Target, a LytTR family DNA-binding domain-containing protein from Lactobacillaceae: MVQIDQIIAIEVFENELTIYTHEKIYRLRGQLKKMTERINDGNFVQISKNTVINLNHLDSLETAFSGNMTAFLTDDLKFSVSRKYLTELKGQLGM

Starting nanobody, numbered sequentially along the chain: QVQLVESGGGLVQAGGSLRLSCAASGRTFSSYGMGWFRQAPGKEREFVAAITRIRGSPYYADSVKGRFTISRDNAKNTVYLQMNSLKPEDTAVYYCAAGRFWITGSGTARVDYWGQGTQVTVSS

Backbone model:
């Protein structure tokens, strides 16, 4: 089993979870909500319908040229932050 | 708890250079992104430069790009601001800042700790 502190981000596509870590990428069937509930860690925050990130691996947020916000994480990973989740994310960051 | 102490400010003629240092004490320096803000008399404090905590990526306000360079030395728990080609408009109190989360491009951050500030005065 992957240790929680090794998890950088989790994506879902068609009921397949992709779990990003430094060492490797894990894929398994599942639902993002249920996985987040099992982790039960306040540093894991949802940034879009399909993506949860670990704040311990968040390096910075950047406004993209398109007006969307991008979360930059370790290992050159980056993910779009949807507008629906942006206000909640900023609140959780104390911004 | 983190304490931030700036040094290296002073009086310099336009076109000159200064190097500011910010020494951090009290806890793990690598847990924070670091930055510099400045405040001129009668103006709001404004972002100058920052360097991210994980990747060490520098970013700058448009007004200082190409003239200022931010760097960090994690072994010494110190962040530096090399200021070249100084202009009278750079005159301000410069503040070191530490924060976990930064929005690049706008210089927005939740600053957790501020330094006391160091005066930089650029004469004509």
């Amino acid at each position: 089993m992957v240790q929680i502190d090794q998890i950088i981000a989790i994506e879902v596509f068609e009921n397949e979870l992709t779990i990003y870590t430094h060492e490797k990428i894990y894929r398994l069937r599942g639902q993002l909500k249920k996985m987040t509930e099992r982790i039960n860690d306040g540093n894991f925050v949802q940034i879009s319908k399909n993506t949860v990130i670990n704040l311990n691996h968040l390096d910075s947020l950047e406004t993209a040229f398109s007006g969307n916000m991008t979360a930059f994480l370790t290992d050159d990973l980056k993910f779009s932050v949807s507008r629906k989740y942006l206000t909640e994310l900023k609140g959780q960051l104390g911004m | 708890q983190v304490q931030l102490v700036e040094s290296g400010g002073g009086l310099v003629q336009a076109g000159g250079s200064l190097r500011l240092s910010c020494a951090a004490s009290g806890r793990t320096f690598s847990s924070y992104g670091m930055g510099w803000f400045r405040q001129a008399p009668g103006k709001e404090r404004e972002f100058v430069a920052a360097i991210t905590r994980i990747r060490g990526s520098p970013y700058y306000a448009d007004s200082v790009k190409g003239r200022f360079t931010i760097s960090r030395d994690n072994a010494k728990n110190t962040v530096y601001l090399q200021m070249n080609s100084l202009k009278p408009e750079d005159t301000a109190v410069y503040y070191c800042a530490a924060g976990r989360f930064w929005i690049t491009g706008s210089g927005t951050a939740r600053v957790d700790y501020w330094g006391q500030g160091t005066q930089v005065t650029v004469s004509s």

Every structure, and every gain or loss in binding, was computed rather than measured.

## Mutant 1: position 101

Judged against the running best, initially the starting nanobody, methionine in place of Phe101 conferred diminished predicted binding. In CDR3, the phenylalanine had rested against the target's Leu58 and Leu93, whereas the mutant could not be placed reliably. A flexible chain probably filled this hydrophobic patch less well than a flat ring.

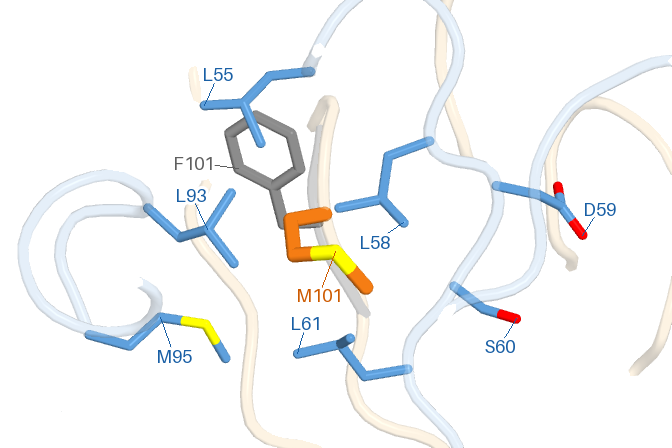
Methionine in place of Phe101 near target Leu58 and Leu93, with the old side chain gray, the new one orange and target residues blue. Throughout, dashed lines are the polar contacts of just the one model drawn; the text counts only contacts that most of the models share.

## Mutant 2: position 103

With leucine in place of Ile103, the nanobody was predicted to bind much worse. This CDR3 isoleucine had nestled among the target's Leu61, Met69 and Met95, and its replacement left the binding mode uncertain. The two residues are isomers, so branching near the backbone seemed to matter as well as hydrophobicity.

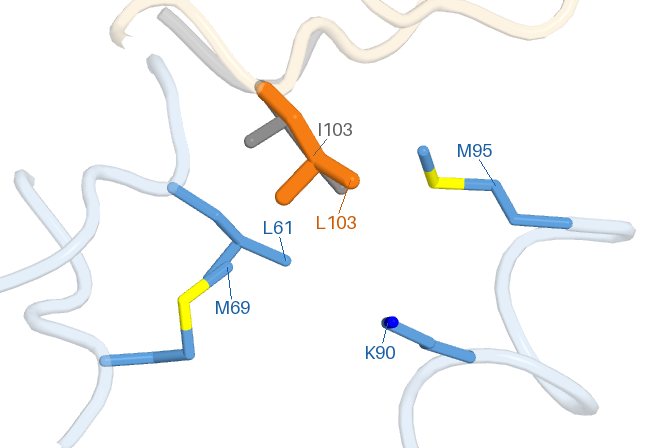
Leucine in place of Ile103, with target Leu61, Met69 and Met95.

## Mutant 3: position 100

The computed outcome of serine in place of Arg100 was a large loss. The CDR3 arginine had hydrogen-bonded to the target's Asn56, and no dependable complex emerged without it. Serine was presumably too short to reach.

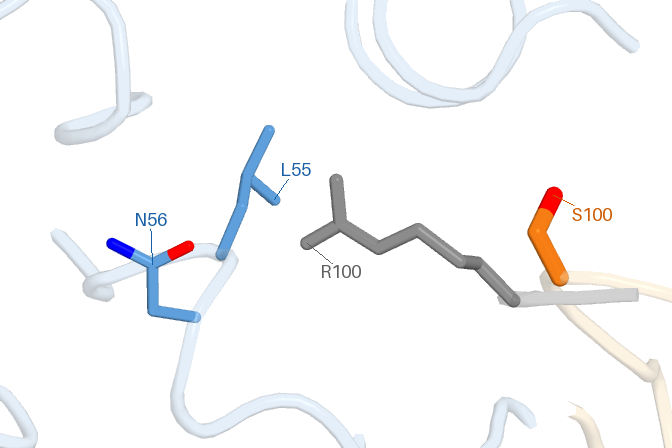
Serine in place of Arg100, with target Leu55 and Asn56.

## Mutant 4: position 100

For predicted binding, tyrosine in place of Arg100 was very harmful. The mutant's placement was again unclear. Tyrosine is longer than serine and can donate a hydrogen bond, so reaching the target's Asn56 may also have depended on arginine's flexibility or charged tip.

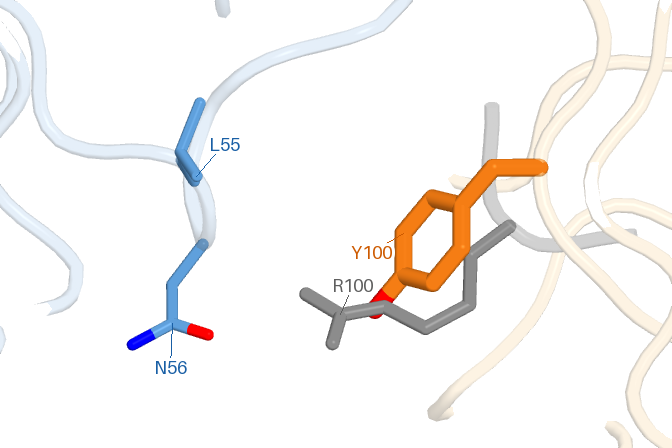
Tyrosine in place of Arg100, with target Leu55 and Asn56.

## Mutant 5: positions 52 and 55

With valine in place of Thr52 and histidine in place of Arg55, the modelled grip was far looser than before. In CDR2, Thr52 had hydrogen-bonded to the target's Asp59, while Arg55 had formed a salt bridge with it and leaned on target Phe72. Valine lacks a hydroxyl and histidine is mostly uncharged, so either could have caused the loss of a well-defined pose.

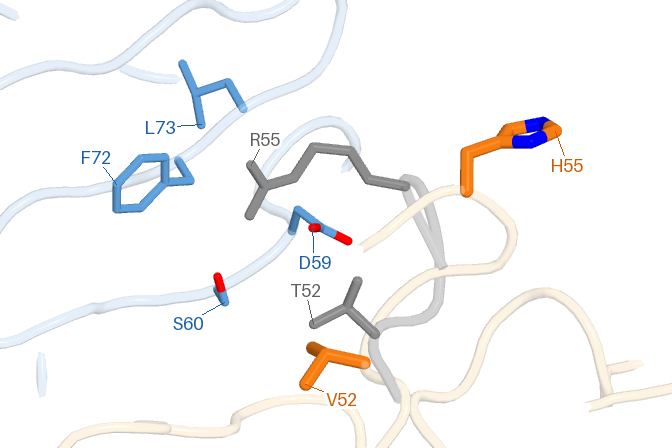
Valine in place of Thr52 and histidine in place of Arg55, laid onto the earlier pose, with target Asp59 and Phe72.

## Mutant 6: position 52

With glutamine in place of Thr52, predicted affinity sank far below the running best. No trustworthy arrangement was found. Glutamine can donate hydrogen bonds, but probably held its amide too far out to copy threonine's close contact with the target's Asp59.

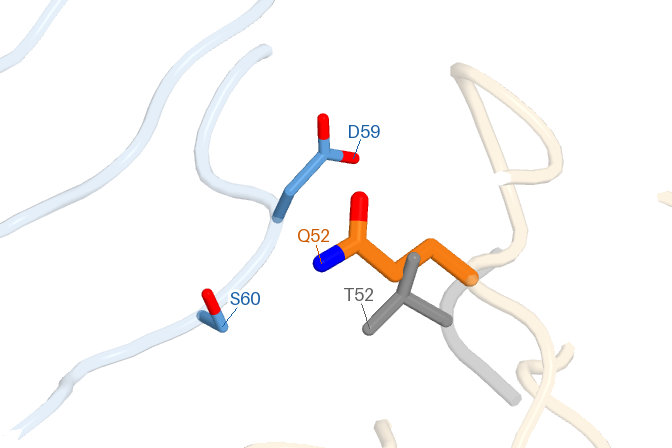
Glutamine in place of Thr52, with target Asp59 and Ser60.

## Mutant 7: positions 52 and 54

Judged against the running best, arginine in place of both Thr52 and Ile54 conferred greatly diminished predicted binding. Ile54, also in CDR2, had lain against the target's His57, Asp59 and Thr74. Although positive charge might have suited Asp59, the mutant had no convincing pose. The long side chains perhaps crowded the site, but their effects could not be separated.

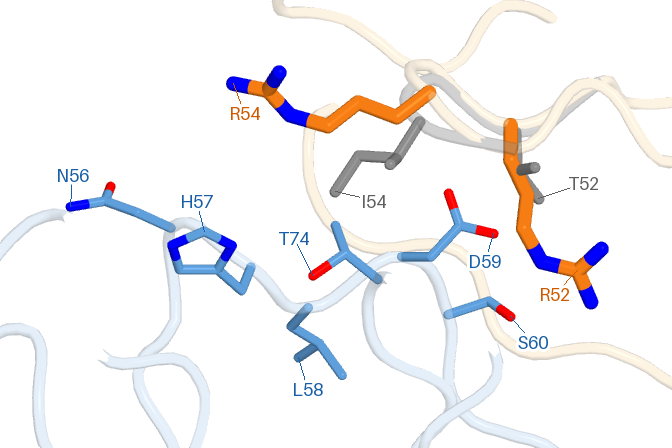
Arginine in place of Thr52 and Ile54, laid onto the earlier pose, with target His57, Asp59 and Thr74.

## Mutant 8: positions 52 and 100

With valine in place of Thr52 and serine in place of Arg100, the nanobody was expected to bind much worse. The side chains that had bonded to the target's Asp59 and Asn56 were gone, and the docking was uncertain. Serine alone had already caused a large loss, so this revealed little about valine.

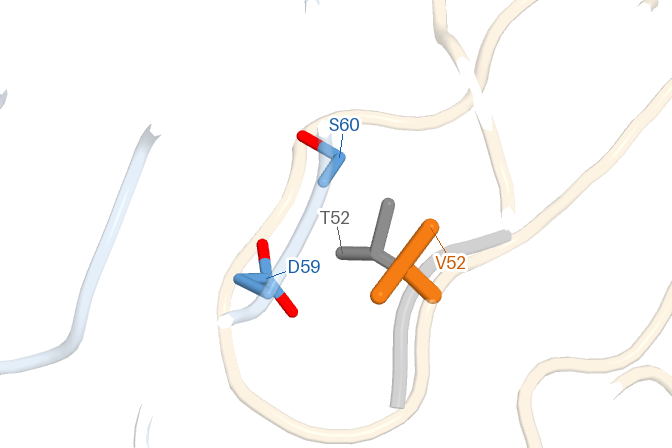
Valine in place of Thr52, laid onto the earlier pose, with target Asp59 and Ser60.

## Mutant 9: position 54

The predicted outcome of lysine in place of Ile54 was a large loss. The complex could not be modelled with confidence. Like the earlier arginine mutant, this suggested that the surface around the target's His57, Asp59 and Thr74 preferred a compact nonpolar neighbor to a long charged one.

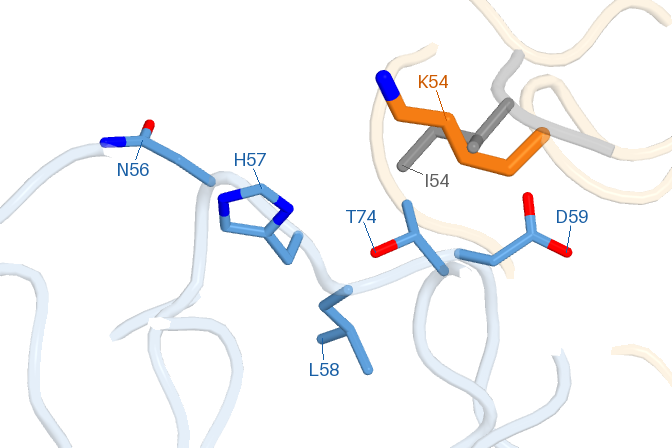
Lysine in place of Ile54, with target His57, Asp59 and Thr74.

## Mutant 10: position 52

For computed binding, tyrosine in place of Thr52 was very harmful, and the nanobody's position became doubtful. Tyrosine kept a hydroxyl, but at the end of a bulky ring. Every replacement tried here was consistent with the target's Asp59 needing a small hydrogen-bond donor close by.

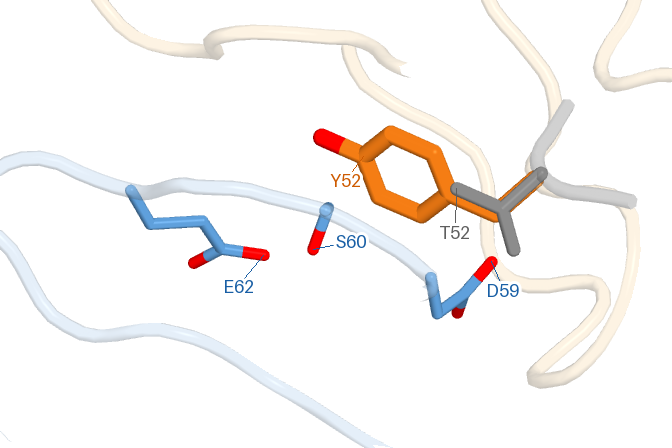
Tyrosine in place of Thr52, with target Asp59, Ser60 and Glu62.

## Mutant 11: positions 59 and 104

With aspartate in place of the nanobody's Tyr59 and leucine in place of Thr104, the predicted grip was tighter than before. Position 59, in CDR2, made no lasting target contact with either residue. In CDR3, Leu104 gave up threonine's side-chain hydrogen bond to the backbone of target Leu61 but kept the backbone pairing. It also lay against the target's Ser60 and Glu62 and made backbone hydrogen bonds to Thr63.

Elsewhere, the nanobody's Arg55 gained a salt bridge to target Glu62, Phe101 reached target Leu55, and Thr108 met target Met95. Leucine seemed the likelier contributor, but neither mutation was tested alone. Both were carried forward in the running best.

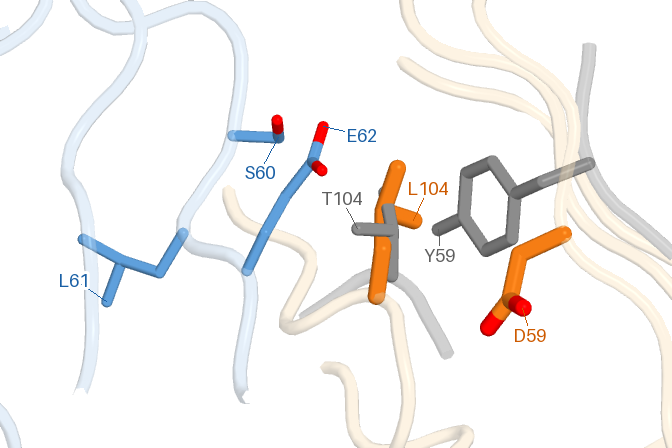
Leucine in place of Thr104 and aspartate in place of Tyr59, with target Ser60, Leu61 and Glu62.

## Mutant 12: position 110

With tyrosine in place of Arg110, expected affinity sank below the running best. This CDR3 arginine had hydrogen-bonded to the backbone of target Leu93 and touched Gly94, whereas tyrosine lay on Leu93 and Met95. The nanobody's Phe101 gained hydrophobic contacts, but Ile103 lost target Met95 and Leu104 lost a hydrogen bond to target Thr63. These mixed changes did not clearly explain the decline.

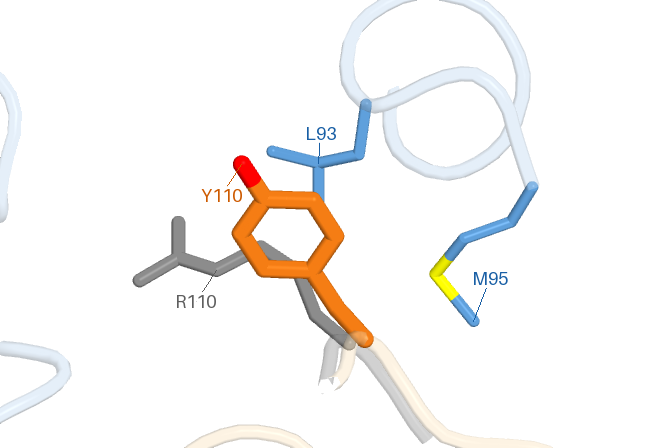
Tyrosine in place of Arg110, with the old binder laid onto the new pose, beside target Leu93 and Met95.

## Mutant 13: position 110

Judged against the running best, proline in place of Arg110 conferred improved predicted binding, and it was kept. Proline also traded the hydrogen bond for contact with the target's Leu93 and Met95. The nanobody's Phe101 reached target Leu61, while Ile103 left target Met69 and Leu104 lost its bonds to target Thr63. Since tyrosine had touched the same residues, the gain may have come from proline's compactness or its stiffening of the loop.

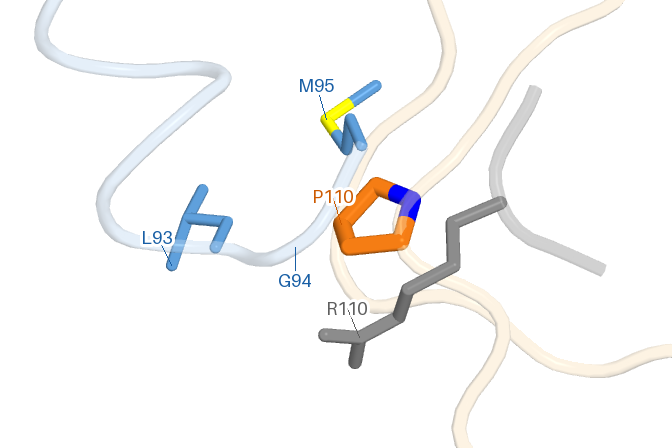
Proline in place of Arg110, with target Leu93, Gly94 and Met95.

## Mutant 14: position 53

With histidine in place of Arg53, the nanobody was predicted to bind better, and this mutant became the running best. The CDR2 arginine's hydrogen bonds to the backbone of target Asn56 and Leu58 disappeared, leaving only the position's backbone bond to target Asp59. The contacts did not account for the improvement.

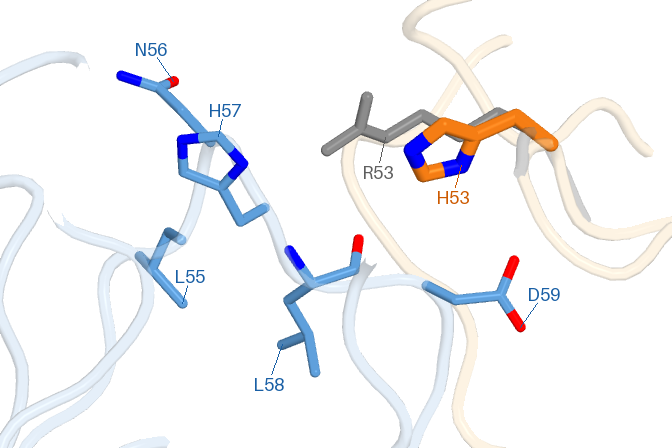
Histidine in place of Arg53, with target Asn56, Leu58 and Asp59.

## Mutant 15: position 102

The modelled outcome of phenylalanine in place of Trp102 was a loss. Both residues paired with the target's Leu61 solely through the backbone, so the contacts offered no explanation. The larger ring may have supported the shape of CDR3.

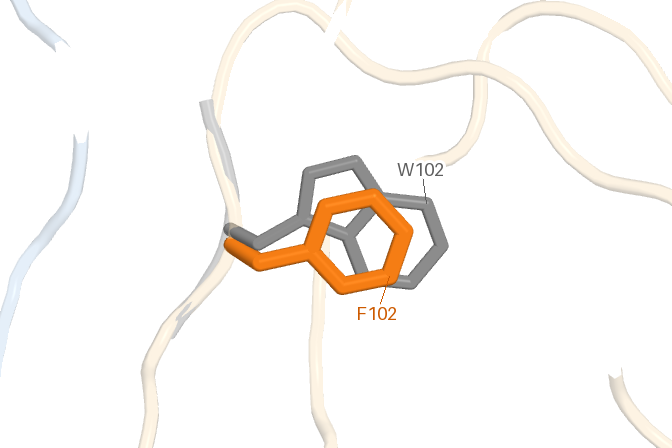
Phenylalanine in place of Trp102, with no target residue near enough to be drawn.

## Mutant 16: position 110

For predicted binding, arginine in place of Pro110 was harmful. The restored arginine touched the target's Leu93 and Met95, as proline had. The nanobody's Phe101 gained target Leu89 and Met95, but His53 lost its backbone bond to target Asp59. The result again pointed to proline's shape or rigidity, and proline stayed.

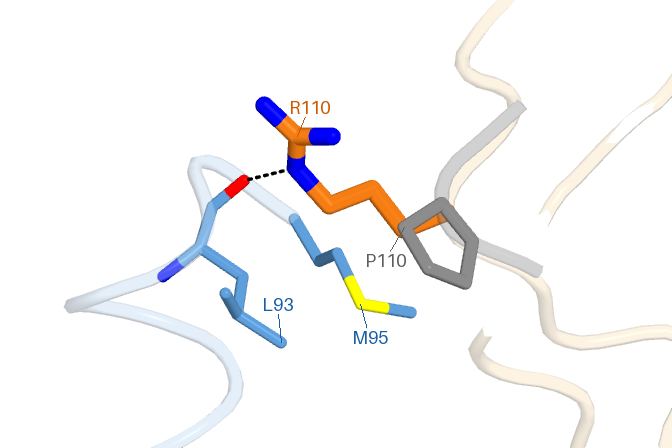
Arginine in place of Pro110, with target Leu93 and Met95.

## What the predictions favored

The best design overall was mutant 14, carrying His53, Asp59, Leu104 and Pro110. It had a confidently modelled interface and was predicted to bind far better than the starting nanobody.

Final sequence: QVQLVESGGGLVQAGGSLRLSCAASGRTFSSYGMGWFRQAPGKEREFVAAITHIRGSPDYADSVKGRFTISRDNAKNTVYLQMNSLKPEDTAVYYCAAGRFWILGSGTAPVDYWGQGTQVTVSS

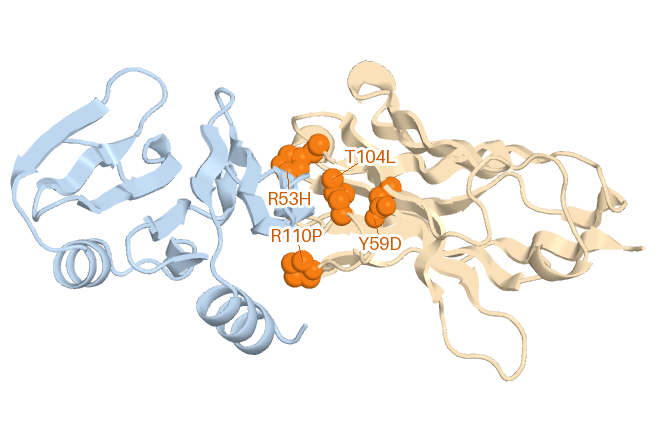
The final complex, with the target pale blue, the nanobody pale orange and the side chains that differ from the start as orange spheres.

Around the target's Asp59, the predictions favored a small hydroxyl at nanobody position 52, histidine over arginine at 53, and a compact hydrophobe at 54. Arg55 supplied salt bridges to target Asp59 and Glu62, though it was never changed alone. Position 100 favored arginine, which finally hydrogen-bonded to target Asn43 and Asn56.

Along the target's hydrophobic patch of Leu55, Leu58, Leu61, Leu93 and Met95, the predictions favored an aromatic ring at 101, isoleucine at 103 and proline at 110. Trp102 and Leu104 paired their backbones with target Leu61, although leucine's benefit was seen only alongside the nanobody's Asp59.

The changes to avoid, by these predictions, were larger residues at 52, long positive ones at 54, serine or tyrosine at 100, and tyrosine or arginine at 110. Even conservative swaps at 101, 102 and 103 weakened computed binding.